# Designing a minibinder against a MerR regulator

A lone tryptophan, in a loop near the start of the chain, marks this site on a DNA-binding MerR transcriptional regulator from Actinomycetes. Nearby helices present a proline, small hydrophobic side chains and arginines.

Target sequence: MAWSTRELAELAGTTVNTVRYYHRVGLLEEPGRRSNGYKEYGPQELARLVRIRRLVELGVPLARIGSDGAVLPETLRQVDADLAADIERLNRARTGIAAILRGSAGLEGVCPESHPGPGAPRQPFSKPIGAGG

The starting binder has 74 residues and presents two helices to the target: MKKKNGGGSREDFERDLRDYRRDLRRNSEGMALLYEVVKGSGSREAMRKYRKLYREFVEYHRKRYERIMRKYAQ

Backbone model:
Amino acid sequence: MAWSTRELAELAGTTVNTVRYYHRVGLLEEPGRRSNGYKEYGPQELARLVRIRRLVELGVPLARIGSDGAVLPETLRQVDADLAADIERLNRARTGIAAILRGSAGLEGVCPESHPGPGAPRQPFSKPIGAGG
Amino acid sequence: MKKKNGGGSREDFERDLRDYRRDLRRNSEGMALLYEVVKGSGSREAMRKYRKLYREFVEYHRKRYERIMRKYAQ
Repeated sequence: MAWSTRELAELAGTTVNTVRYYHRVGLLEEPGRRSNGYKEYGPQELARLVRIRRLVELGVPLARIGSDGAVLPETLRQVDADLAADIERLNRARTGIAAILRGSAGLEGVCPESHPGPGAPRQPFSKPIGAGG
Repeated sequence: MKKKNGGGSREDFERDLRDYRRDLRRNSEGMALLYEVVKGSGSREAMRKYRKLYREFVEYHRKRYERIMRKYAQ
């Protein structure tokens, strides 16, 4: 099973330019030998690429990713600390929204969180909070 | 398997099988690594793409094995 550079990039959700850059900086090794002499990528190269992309999505600086996606625990702890800071910032934003909602509705001790669940900004803007703006 | 070919065919057959086994092992390891990354993402779409790729992986190695056997069956 072997892919061209373009096919590899498509499978990983990235670009040929990104794949070439990763080769240039040592994040991807050149693919192994091919039985027919062509440079071909296989599942190991795809797994590496997908792992690198996920680390970048998590906030790991590209310069801190080694061969095969290796990352020092200290780097991961720093990324986690950065994420914790972001969570606190976002929580402060939620507190601000809650205060606006209490003010616009005149409701003390509002219990029903309009936002019903994990990952779901559900609630329609049923209270015209924005209108109060 | 009965050998019917001239001289070096046995060595060629053994080499082709060794290469097949090596490639199957490497690709299987890659597929396992990919599964873990895809599973960790929690994405149904990514898992669907993985399952399609897994079927292609199985079919590719099945066809390659059959090709080797056919080549040296005569």

Every structure and binding outcome here comes from computation, not experiment. Each design makes substitutions in the running best binder, initially the starting sequence, and is compared with it.

## Design 1: R26→Q + N27→I + M31→W + Y60→F

Problem: What do these four substitutions do together?

Solution: They are predicted to weaken binding greatly, leaving no reliable pose. Originally, binder R26 hydrogen-bonds to target Q44 through backbone, N27 and M31 rest on target P43, and Y60 hydrogen-bonds to target M1's backbone. Phenylalanine lacks tyrosine's hydroxyl and tryptophan may crowd the proline, but neither effect is isolated.

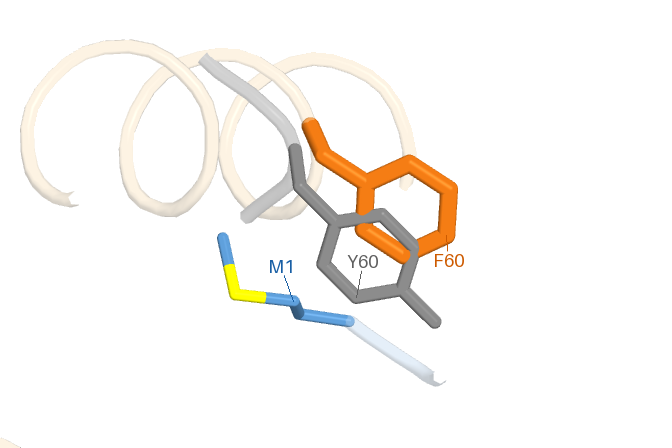
Y60→F beside target M1, overlaid on the earlier pose, with the old side chain gray, the new one orange and target residues blue. The close-ups each come from a single predicted structure, whose polar contacts are dashed; only those that persist from model to model count as bonds in the text.

## Design 2: G30→A + Y60→M

Problem: How does this pair fare?

Solution: It is strongly disfavored by the calculation, which cannot place the binder confidently. Binder G30, in the first helix, skims target P43, Q44 and A47, where even a methyl group might not fit. Methionine also removes the ring that Y60, in the second helix, lays against target M1.

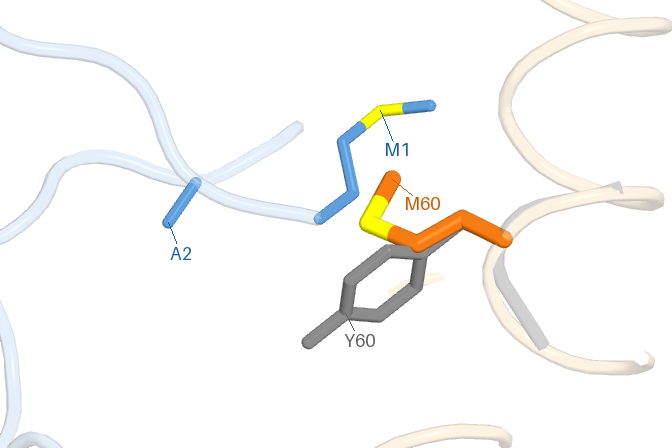
Y60→M overlaid on the earlier pose near target M1 and A2.

## Design 3: M31→R + L53→V

Problem: What follows from arginine at 31 and valine at 53?

Solution: This is expected to be a much weaker binder, with an uncertain pose. Binder M31 covers target P43, and L53 lies against target M1 and W3. Adding charge to one hydrophobic contact and shortening the other could each be costly.

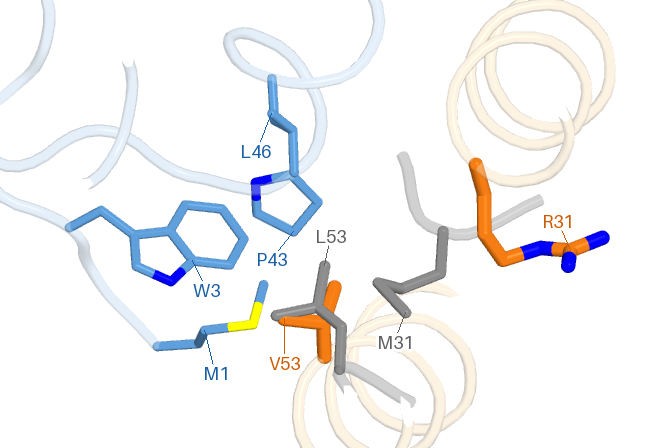
L53→V + M31→R with target M1, W3, P43 and L46.

## Design 4: R26→I + E29→R + G30→Q + S41→D

Problem: What happens with these first-helix substitutions?

Solution: Predicted binding weakens sharply, and no dependable pose emerges. Binder R26 and E29 both hydrogen-bond to target Q44 beforehand, while S41 grazes target R54. Reversing the charge at 29 or adding bulk at 30 may disturb the fit around target Q44.

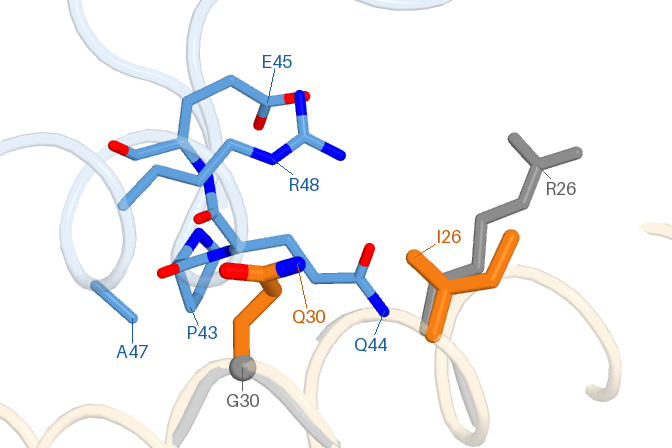
G30→Q + R26→I overlaid on the earlier pose near target P43, Q44, E45, A47 and R48.

## Design 5: L33→V

Problem: How does valine compare with leucine here?

Solution: It is predicted to weaken binding greatly. Binder L33 only brushes target A47, whereas valine packs against it, so the contacts do not explain the loss. Valine's poorer helix-forming tendency may contribute.

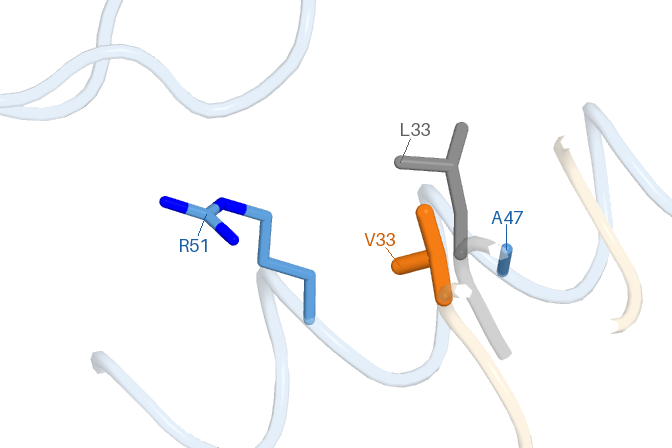
L33→V beside target A47 and R51.

## Design 6: N27→S

Problem: What does a smaller polar residue do at 27?

Solution: The calculation strongly disfavors it and finds no convincing pose. Binder N27 rests against target P43, and serine may be too short to maintain that contact.

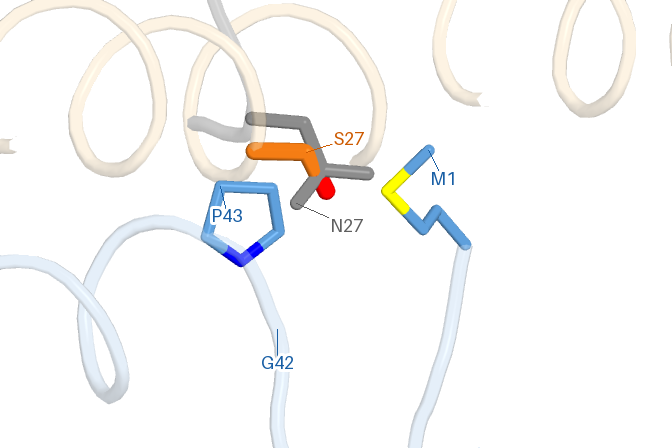
N27→S overlaid on the earlier pose near target M1, G42 and P43.

## Design 7: G30→N

Problem: What is the effect of asparagine at 30?

Solution: A far weaker binder is expected, with no trustworthy placement. Binder G30 lets the helix pass close to target P43, Q44 and A47. This single substitution suggests little room for a side chain, consistent with the alanine and glutamine designs.

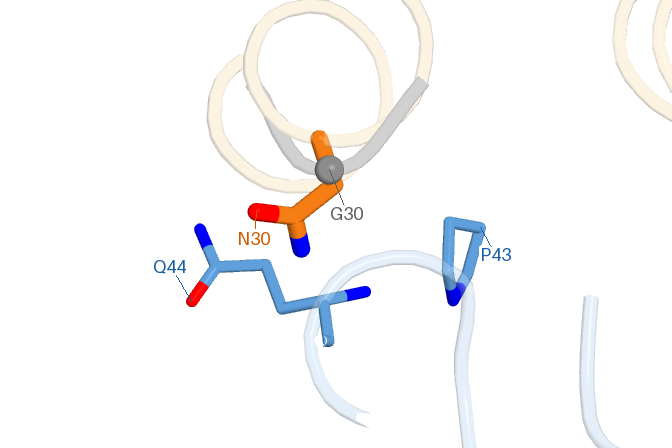
G30→N overlaid on the earlier pose beside target P43 and Q44.

## Design 8: R22→M + N27→Q + E56→I + Y60→Q

Problem: How does this combination across both helices perform?

Solution: It is predicted to weaken binding severely, leaving the pose unresolved. Binder R22 has no stable target contact and E56 only grazes target M1. Lengthening N27 beside target P43 and removing Y60's ring from target M1 are therefore likelier causes, though neither is tested separately.

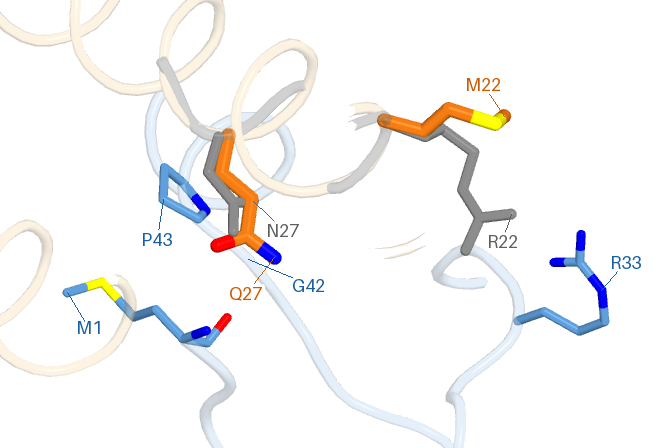
N27→Q + R22→M overlaid on the earlier pose near target M1, R33, G42 and P43.

## Design 9: G40→E

Problem: What does glutamate do at 40?

Solution: It is predicted to strengthen binding, and this design becomes the running best. Binder G40 lies at the fringe of target R54, and glutamate lightly touches both R51 and R54. No salt bridge appears, but negative charge plausibly suits these arginines, and glutamate favors helices more than glycine does.

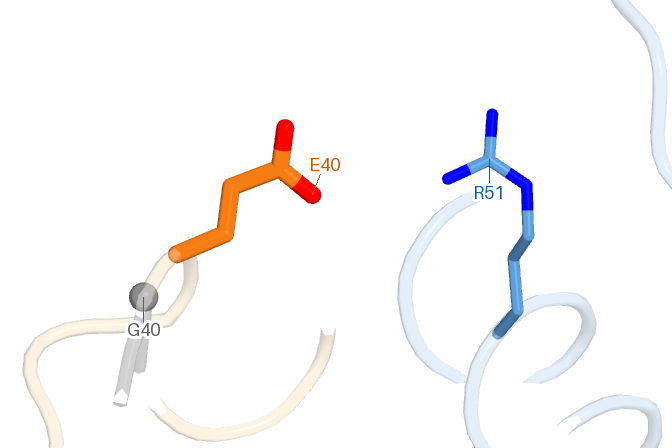
G40→E beside target R51.

## Design 10: G30→F + Y60→W

Problem: What comes of larger aromatic residues at both positions?

Solution: They are heavily disfavored by the calculation, and the pose is unreliable. Phenylalanine probably overfills the space between binder position 30 and target P43, Q44 and A47. Tryptophan may also upset Y60's fit against target M1.

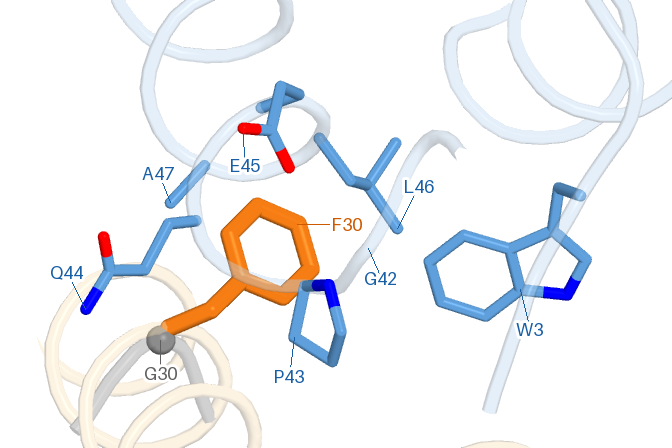
G30→F overlaid on the earlier pose near target W3, P43, Q44 and A47.

## Design 11: R26→Y

Problem: How does tyrosine compare with arginine at 26?

Solution: This is expected to be a weaker binder. Tyrosine keeps the backbone hydrogen bond with target Q44, packs against that residue and adds a hydrogen bond to target E45. These extra contacts leave the decline unexplained.

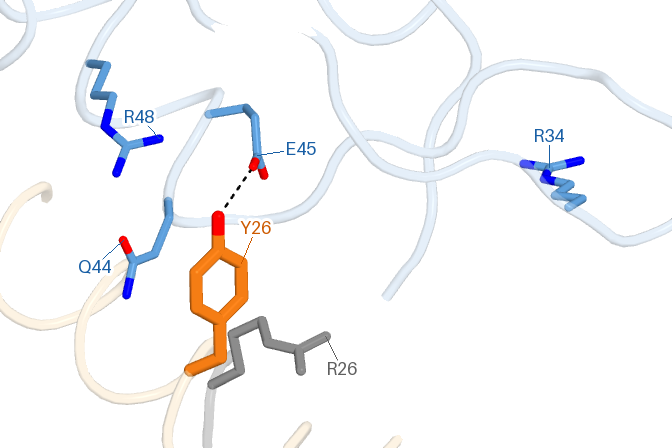
R26→Y among target R34, Q44, E45 and R48.

## Design 12: L34→I + H61→K

Problem: What do isoleucine at 34 and lysine at 61 do?

Solution: Together they are predicted to weaken binding greatly, with no confident placement. Binder L34 nestles against target L46, A47 and V50, while H61 brushes target M1. Isoleucine changes shape but stays hydrophobic, and lysine adds positive charge near the target's amino terminus. Their effects cannot be separated.

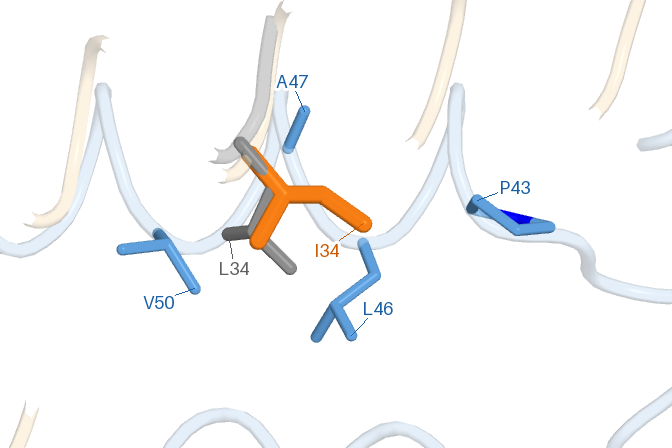
L34→I overlaid on the earlier pose near target P43, L46, A47 and V50.

## Design 13: R22→V + E40→Y + L53→F + E56→L

Problem: How does this more hydrophobic set fare?

Solution: A much weaker binder is expected, and its pose is uncertain. Binder R22 and E56 contribute little direct contact. Tyrosine removes E40's charge near target R51 and R54, and phenylalanine may be too bulky where L53 meets target W3.

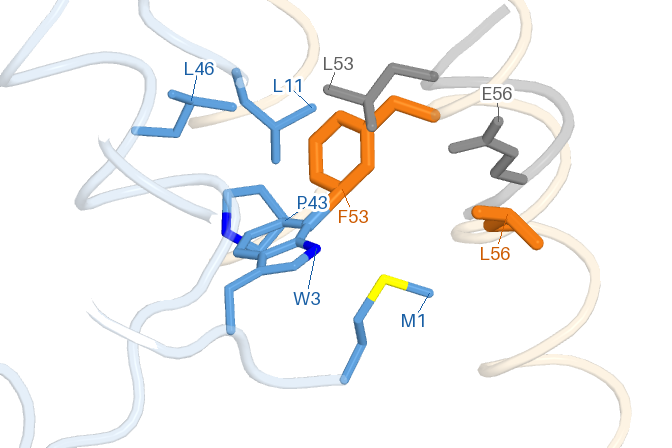
L53→F + E56→L with target M1, W3, L11, P43 and L46.

## Design 14: N27→D + H61→Y

Problem: What happens with aspartate at 27 and tyrosine at 61?

Solution: The pair is favored by the calculation and becomes the running best, retaining E40. Binder D27, similar in shape to asparagine, stays against target P43 while gaining a salt bridge with target R34 and a hydrogen bond to target M1's backbone. Binder Y61 also bonds to that backbone, which histidine barely reached, while Y60 loses its bond there. Either substitution, or both, could supply the gain.

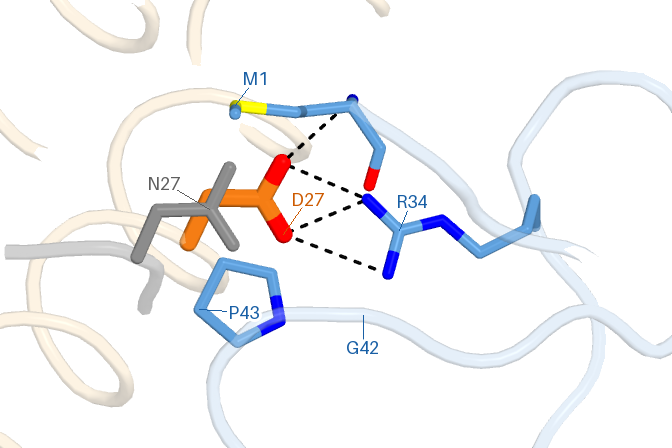
N27→D with target M1, R34, G42 and P43.

## Design 15: D19→N + R26→Y + L33→A + L34→I

Problem: What is the combined effect of these substitutions?

Solution: They are predicted to strengthen binding, and all four enter the running best. Binder N19 keeps aspartate's contact with target S35, and A33, like leucine, only skims target A47. Binder Y26 removes a positive charge near target R34 and again engages Q44 and E45. Binder I34 keeps target L46 and A47 but trades V50 for P43.

Further along, binder V37 gains packing against target R54, and E40 forms a salt bridge with it, suggesting that the helix settles differently. Both R26→Y and L34→I appeared in disfavored designs, so context seems to matter, and no single substitution earns the credit.

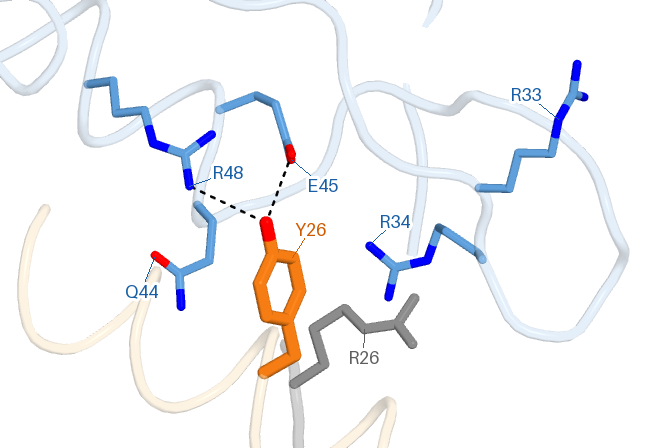
R26→Y with target R33, R34, Q44, E45 and R48.

## Design 16: E29→A + S41→R

Problem: What do alanine at 29 and arginine at 41 do?

Solution: They are strongly disfavored by the calculation, which yields no dependable pose. Alanine cannot make binder E29's side-chain hydrogen bond to target Q44. Arginine, replacing a serine that grazes target R54, may introduce repulsion.

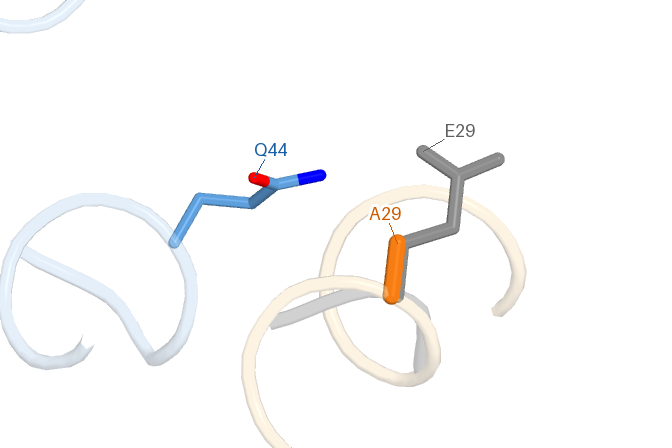
E29→A overlaid on the earlier pose beside target Q44.

## The resulting binder

Design 15 is the best overall, with a confidently modelled interface, and is expected to be a far stronger binder than the start. It carries D19→N + R26→Y + N27→D + L33→A + L34→I + G40→E + H61→Y.

Final sequence: MKKKNGGGSREDFERDLRNYRRDLRYDSEGMAAIYEVVKESGSREAMRKYRKLYREFVEYYRKRYERIMRKYAQ

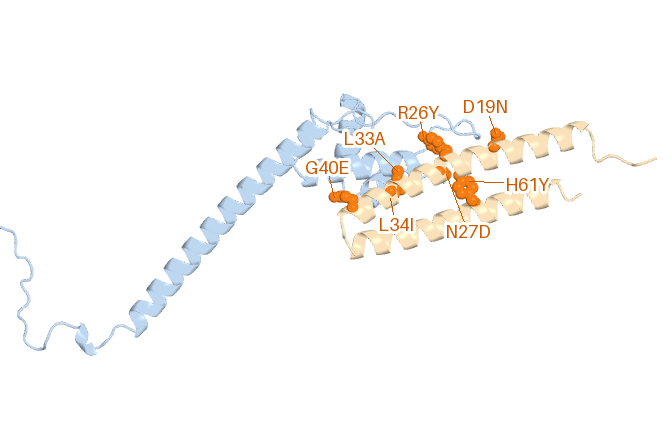
The final complex, with the target pale blue, the binder pale orange and substituted side chains as orange spheres.

## What this target wants

The predictions favor a first helix with glycine at 30 and hydrophobic side chains at 31, 34 and 37, covering target P43, L46, A47 and V50. Around this core they favor acidic binder residues: D27 facing target R34, E40 facing target R54, and E29 hydrogen-bonding to target Q44. Binder N19 and D23 meet target S35, while Y26 is favored only in combination.

On the second helix, the favored design places L53 against target W3 and aromatic F57, Y60 and Y61 around target M1, with Y61 bonding to its backbone.

The clearest substitutions to avoid are N27→S, G30→N and L33→V, each strongly disfavored alone. Evidence from combinations also cautions against other side chains at 30, replacing E29, L53 or Y60, and positive charge at 31, 41 or 61.